User: A tryptophan sits on a strand of my target, an ACT domain-containing protein from Rhodospirillaceae, amid the site a nanobody is modelled to cover.

Target: MVLLEASTRRGFHEAVHDIAEAINAAGGWVVTHQFFSNRLASIAFELPARELAAFAAALGDLGVTLHQPVPDRGTEATEIAVQLSITFVQDGPDIRRDVPAFG

Starting nanobody, numbered sequentially: EVQLVESGGGTVQPGGSLRLSCEVSGTGFTILRMGWDRQAPGKQRELVATIYKNGRIDYADSVKGRFAISRDKDKNTVYLEMNNLKPEDTAVYYCDVRVKYPGALEGERSWGQGTQVTVSS

Here is the predicted structure of the unmutated complex.
């Protein structure tokens, strides 16, 4: 199992959705997920090992910064399990823009 | 609901051939990948061949050049043509399909009961 940590300044739901789509585009699939708060999520997924480096680059293009290098798996087609922990960094609360007002 | 119908297993002599098929039925999902895994007694399940939504194909090194995976897009059916079979190919072969429903974050795995392939002299 590969353990990855990342952060992003993007909004929680938008970024999670885009990460899941990037996983699918890399030939992977999300196994399970957990939302600990609106600032911390974990996504468990599988993908072909050789796609890990390209997936990491795709995260960068999405504004998601990995905190560690990813292993080079060469041409290895074996599916690997990955646990990705994502911290959602916000510049401060701007709840009027991002959250609907409720009484 | 995803349903899988597997066929084509059996017993053959070394050097023989078999063709496995798996028909995937149901509606309301996107197929992320279709493929075949195998498991010999006492061993871990291993990837044999996979065809992805975008048409990319992966093979285990041990079967490259001998096995061919293909898909009939009109029927959502995946085939595994197995040629020049060897005793080490003996295993239960599982159709393994990953799908995603609209709006879901998680994918779902669906797999068959498996079909026995036995290569014996």
């Amino acid at each position: 199992m590969v353990l990855l940590e990342a952060s992003t300044r993007r909004g929680f739901h938008e970024a999670v959705h885009d990460i899941a789509e990037a996983i699918n585009a890399a030939g992977g699939w999300v196994v399970t997920h957990q939302f600990f708060s609106n600032r911390l999520a974990s996504i468990a997924f599988e993908l072909p090992a050789r796609e890990l480096a390209a997936f990491a680059a795709a995260l960068g293009d999405l504004g998601v910064t990995l905190h560690q290098p990813v292993p080079d798996r060469g041409t290895e087609a074996t599916e690997i399990a990955v646990q990705l922990s994502i911290t959602f960094v916000q510049d401060g609360p701007d709840i009027r823009r991002d959250v609907p007002a409720f009484g | 609901e995803v349903q899988l119908v597997e066929s084509g297993g059996g017993t053959v002599q070394p050097g023989g051939s078999l063709r496995l098929s798996c028909e995937v039925s149901g509606t309301g999902f996107t197929i992320l990948r279709m493929g075949w895994d195998r498991q010999a007694p006492g061993k871990q399940r291993e990837l044999v061949a996979t065809i992805y939504k975008n048409g990319r194909i992966d093979y285990a090194d041990s079967v490259k050049g001998r096995f061919a995976i293909s898909r009939d897009k009109d029927k959502n059916t995946v085939y595994l043509e197995m040629n020049n079979l060897k005793p080490e190919d003996t295993a239960v072969y599982y159709c393994d399909v990953r799908v995603k429903y609209p709006g879901a974050l998680e994918g779902e795995r669906s797999w068959g009961q498996g079909t026995q392939v036995t290569v014996s002299s």

What surrounds it?

Model: Target Trp29 lies on a strand running through His33, with Glu21 and Asn24 on a helix, and Arg50, Glu51 and Glu79 elsewhere in the site. All structures and binding outcomes here are computed, not measured.

User: Glutamate 106 to glutamine in the nanobody's CDR3: keep or toss, binding-wise?

Model: Either; predicted binding is about the same, so the baseline stays. Glu106 lies along target Val30 to His33, hydrogen-bonding to His33. Gln106 bonds to Thr32, His33 and the Val31 backbone, suggesting the charge is dispensable.

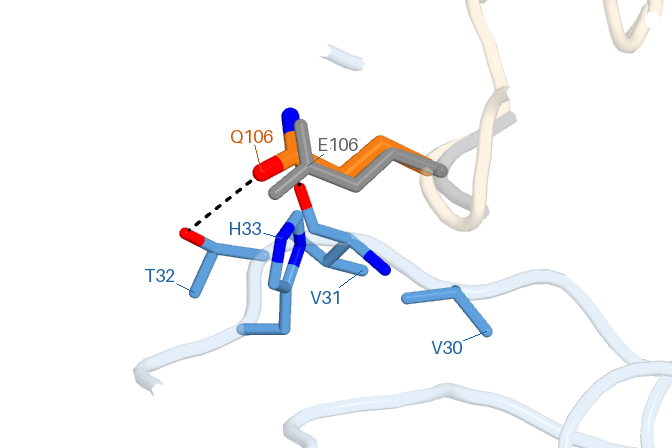
Glutamate 106 to glutamine beside target Val30 to His33, with the old side chain gray, the new orange and target residues blue. In every panel, a dashed line is a polar contact in that particular model; the description keeps to bonds found in a majority of the models.

User: Does tyrosine 52 to phenylalanine, with arginine 109 to tryptophan, weaken binding?

Model: Yes, sharply, in the prediction. Tyr52 in CDR2 rests on target Gly27 and Pro48, and Arg109 in CDR3 on Trp29. The variant has no reliable placement, so neither the lost hydroxyl nor the bulky indole can be singled out.

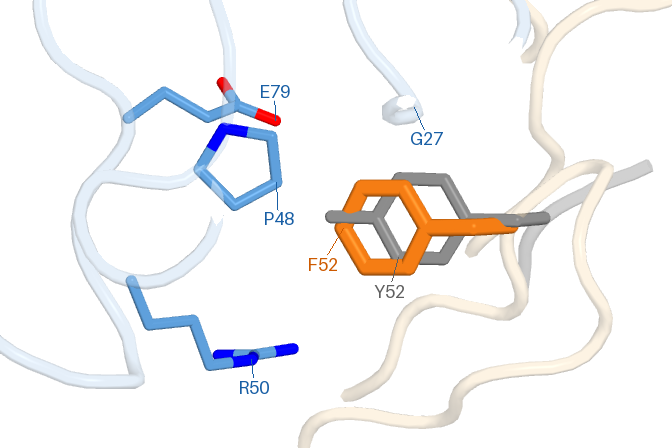
Tyrosine 52 to phenylalanine near target Gly27, Pro48, Arg50 and Glu79.

User: I'm thinking about leucine 32 to threonine, leucine 105 to aspartate and glycine 107 to arginine. Worth it?

Model: Probably not; predicted binding falls steeply, leaving no trustworthy complex. Leu32 in CDR1 touches target Asn24, Leu105 covers Val16, Ala20 and His33, and Gly107 pairs backbones with Val30. Charge on a greasy patch, or crowding at the strand, could be responsible.

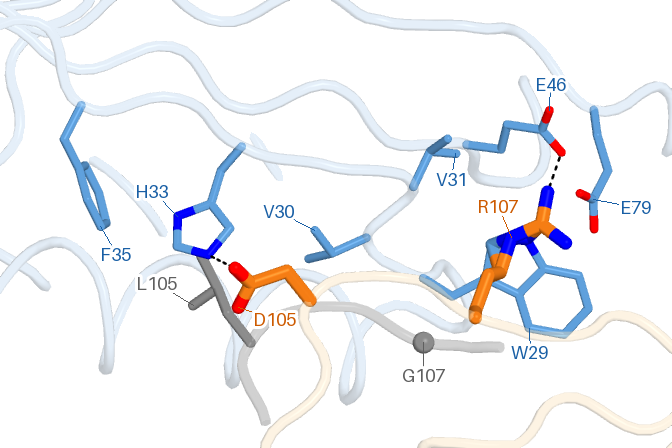
Leucine 105 to aspartate and glycine 107 to arginine near target Trp29, Val30, His33 and Phe35.

User: What happens with arginine 56 to asparagine and aspartate 58 to threonine?

Model: Binding probably stays level, and the baseline stands. In CDR2, Arg56 forms a salt bridge with target Glu51 but sits near the like-charged Arg50; Asn56 only grazes Glu51. Thr58 replaces Asp58's salt bridge to Arg50 with a hydrogen bond. Lost attraction and relieved repulsion may cancel.

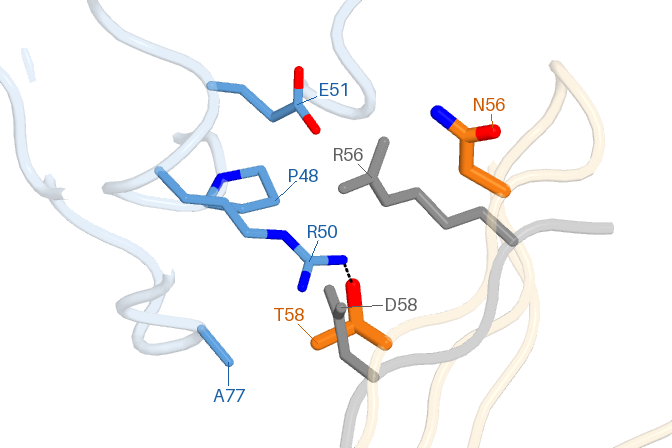
Arginine 56 to asparagine and aspartate 58 to threonine near target Arg50, Glu51 and Ala77.

User: Is binding lost with arginine 109 to asparagine?

Model: No, it's predicted to be preserved, without displacing the baseline. Both side chains lie against target Trp29, so this contact apparently needs neither length nor charge.

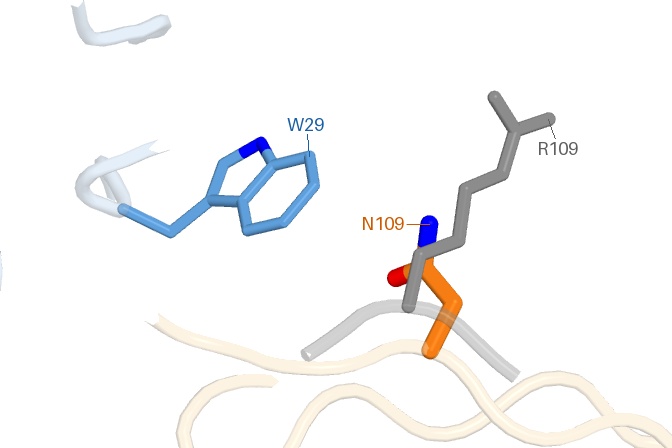
Arginine 109 to asparagine beside target Trp29.

User: Arginine 98 to glutamate: keep or toss?

Model: Toss; predicted binding is far worse, with no convincing pose. Arg98 in CDR3 rests on target Trp29 and pairs with Glu79. Reversing its charge plausibly turns attraction into repulsion.

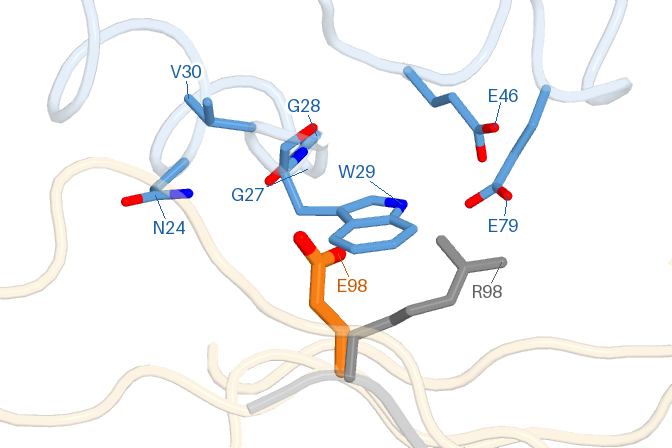
Arginine 98 to glutamate, overlaid on the baseline's pose, near target Trp29, Glu46 and Glu79.

User: Do tyrosine 52 to tryptophan, arginine 56 to valine and leucine 105 to phenylalanine weaken binding?

Model: Yes, the prediction is weaker. Trp52 adds target Ala26 and Glu51 to its neighbours, and Phe105 reaches Val30, Phe35 and Ile43. But Val56 loses steady contact, and the nanobody's Asp58 now lies near the like-charged Glu51. Broader packing doesn't guarantee a gain.

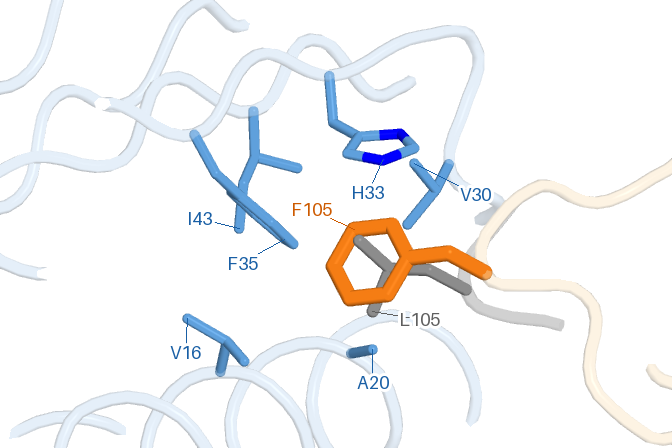
Leucine 105 to phenylalanine among target Val16, Ala20, Val30, His33, Phe35 and Ile43.

User: Is it worth trying tyrosine 52 to threonine, arginine 56 to glutamine and arginine 98 to tyrosine?

Model: Probably not; a large drop is predicted, and the variant finds no dependable position. It removes the ring against target Pro48 and the charges pairing with Glu51 and Glu79, losses that can't be weighed separately.

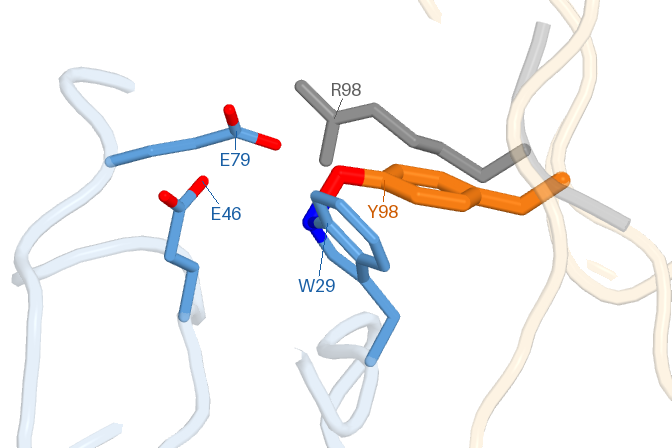
Arginine 98 to tyrosine near target Trp29, Glu46 and Glu79.

User: What happens with tyrosine 52 to histidine and lysine 100 to arginine?

Model: Binding probably improves, and this becomes the baseline. His52 trades tyrosine's packing for a hydrogen bond to the target's Gly27 backbone. Arg100 in CDR3 keeps lysine's salt bridge to Glu21 and hydrogen bond to Asn24. Either substitution could be helping. The nanobody's Arg98 loses its bridge to Glu79, so that pairing seems optional.

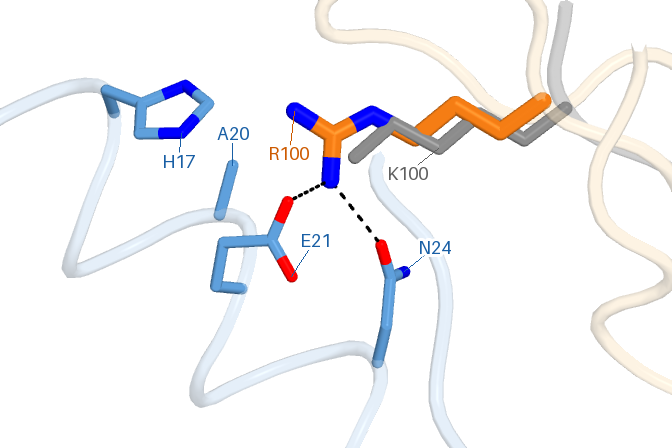
Lysine 100 to arginine near target His17, Ala20, Glu21 and Asn24.

User: Is binding lost with arginine 56 to glycine, arginine 100 back to lysine and glutamate 106 to proline?

Model: Yes, predicted binding declines severely, and the pose becomes uncertain. Gly56 can't bridge to target Glu51, while Lys100 previously made the same bonds as arginine. Proline is a plausible culprit: it constrains the backbone along the target's strand and lacks glutamate's means of bonding to His33.

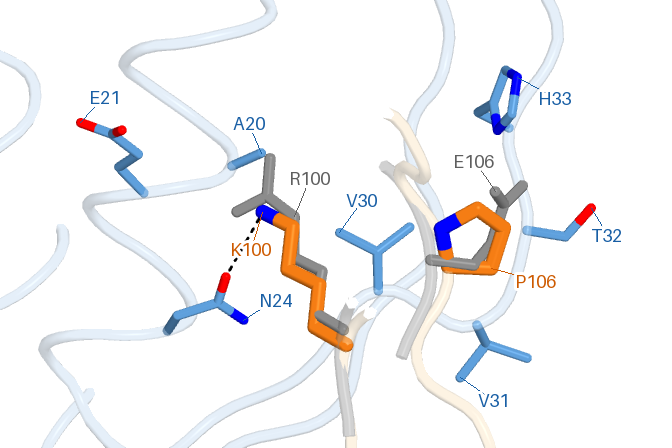
Glutamate 106 to proline and arginine 100 to lysine near target Glu21, Asn24 and Val30 to His33.

User: Glycine 107 to alanine: keep or toss?

Model: Keep; predicted binding improves, giving a new baseline. Ala107 retains the backbone hydrogen bond with target Val30 and adds packing against Trp29. Its methyl probably fills a small space and may steady the loop.

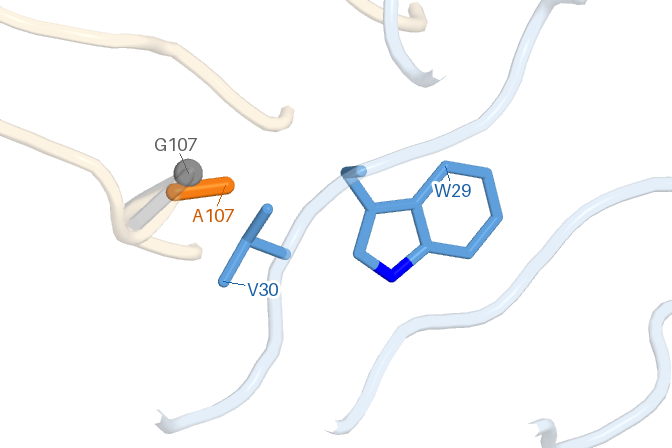
Glycine 107 to alanine beside target Trp29 and Val30.

User: Do leucine 32 to glutamine, arginine 33 to tyrosine and asparagine 54 to histidine weaken binding?

Model: Yes, greatly, by prediction, with no credible arrangement left. In the baseline, Leu32 touches target Asn24, Arg33 meets Trp29 and bridges to Glu79, and Asn54 hydrogen-bonds to Glu51 and the Ala26 backbone. Disturbing any of these could matter.

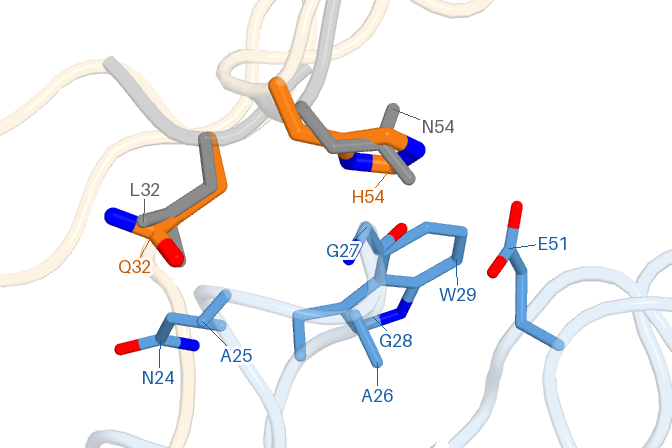
Asparagine 54 to histidine and leucine 32 to glutamine, overlaid on the baseline's pose, near target Asn24, Ala26, Trp29 and Glu51.

User: I'm considering arginine 56 to serine, arginine 98 to leucine and arginine 100 to methionine. Worth it?

Model: Probably not; binding is predicted to fall. Ser56 swaps the bridge to target Glu51 for a hydrogen bond to Arg50, and Leu98 still touches Trp29. Met100 loses the Glu21 bridge and merely brushes Asn24, perhaps the costliest change.

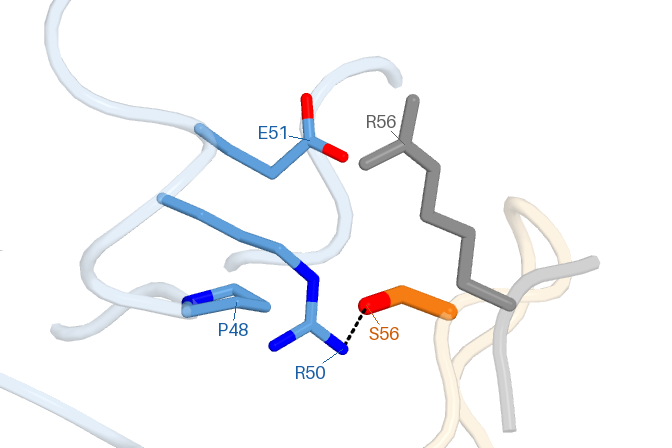
Arginine 56 to serine near target Pro48, Arg50 and Glu51.

User: What happens with leucine 105 to isoleucine and glutamate 106 to glutamine?

Model: Binding probably deteriorates. Gln106 keeps glutamate's contacts, while Ile105 gains target Ala20 and Val30 but loses Phe35. Glutamine alone looked neutral on the starting design, so suspicion falls on isoleucine's branching close to the backbone.

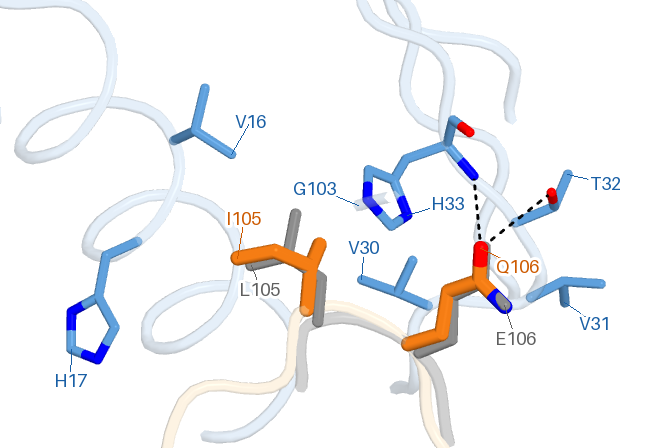
Leucine 105 to isoleucine and glutamate 106 to glutamine near target Val16 and Val30 to His33.

User: Is binding lost with leucine 32 to glutamine alone?

Model: Yes, a steep decline is predicted. Leu32 sits against target Asn24, which Gln32 scarcely reaches, and the nanobody's Arg33 loses contact with Trp29. Leucine may brace the neighbouring loops, and this substitution could account for the earlier triple variant containing it.

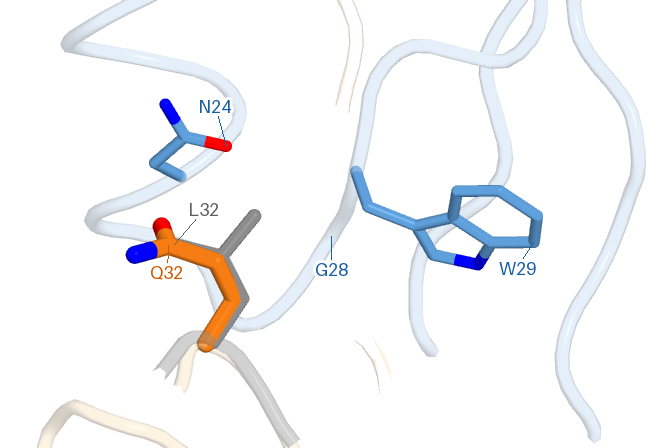
Leucine 32 to glutamine near target Asn24, Gly28 and Trp29.

User: Arginine 56 to glycine, aspartate 58 to tyrosine and glutamate 106 to aspartate: keep or toss?

Model: Keep; predicted binding improves, making this the baseline. Gly56 gives up the bridge to target Glu51 but removes the positive charge beside Arg50, which now bonds to the nanobody's Ile57 backbone. Tyr58 drops aspartate's salt bridge and lies on target Ala77 and Thr78. The shorter Asp106 loses some hydrogen bonding but still bonds to His33. No one substitution can take the credit.

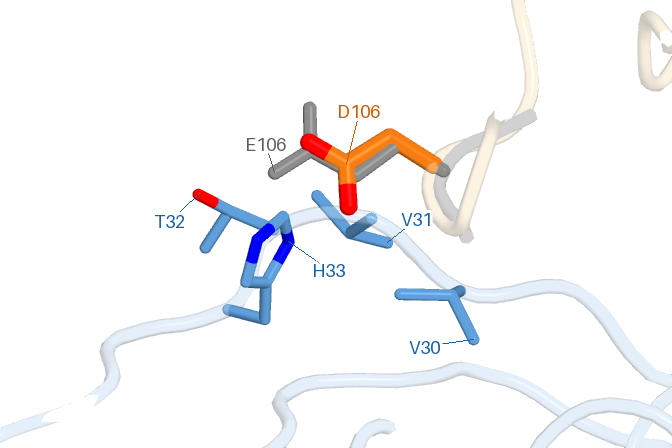
Glutamate 106 to aspartate beside target Val30 to His33.

User: Which design is best overall?

Model: That last variant, predicted to bind far better than the start, with a confidently modelled interface. It carries forward His52, Gly56, Tyr58, Arg100, Asp106 and Ala107.

Final nanobody: EVQLVESGGGTVQPGGSLRLSCEVSGTGFTILRMGWDRQAPGKQRELVATIHKNGGIYYADSVKGRFAISRDKDKNTVYLEMNNLKPEDTAVYYCDVRVRYPGALDAERSWGQGTQVTVSS

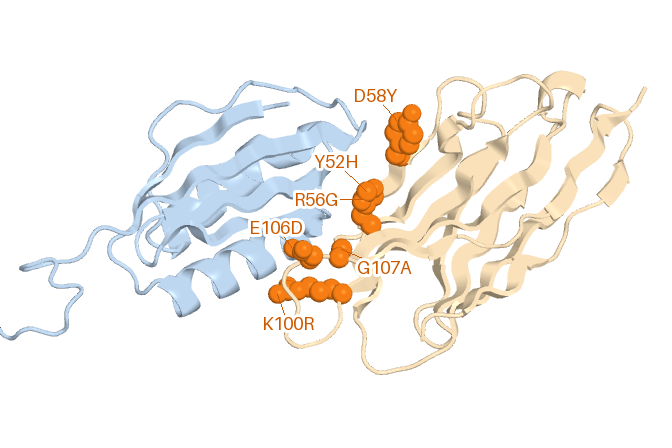
The final complex, with the target pale blue, the nanobody pale orange and side chains differing from the start as orange spheres.

User: What does this target want from a binder?

Model: The predictions favor enclosing target Trp29 with the nanobody's Leu32, Arg33, His52, Arg98 and a small Ala107, whose backbone pairs with Val30. Along that strand, they favor leucine at 105 against target Val16, His33 and Phe35, and a hydrogen-bonding side chain at 106 for His33.

Positive charge seems to suit binder position 100, facing target Glu21, and 33, facing Glu79. In CDR2, the best design bonds His52 and Asn54 to the target's backbone at Gly27 and Ala26, leaves 56 without a side chain beside Arg50, and lays Tyr58 on Ala77 and Thr78.

The predictions most clearly disfavor glutamine at binder position 32 and glutamate at 98. Aspartate or isoleucine at 105, proline at 106, arginine at 107 and methionine at 100 also look risky, though each appears only alongside other substitutions.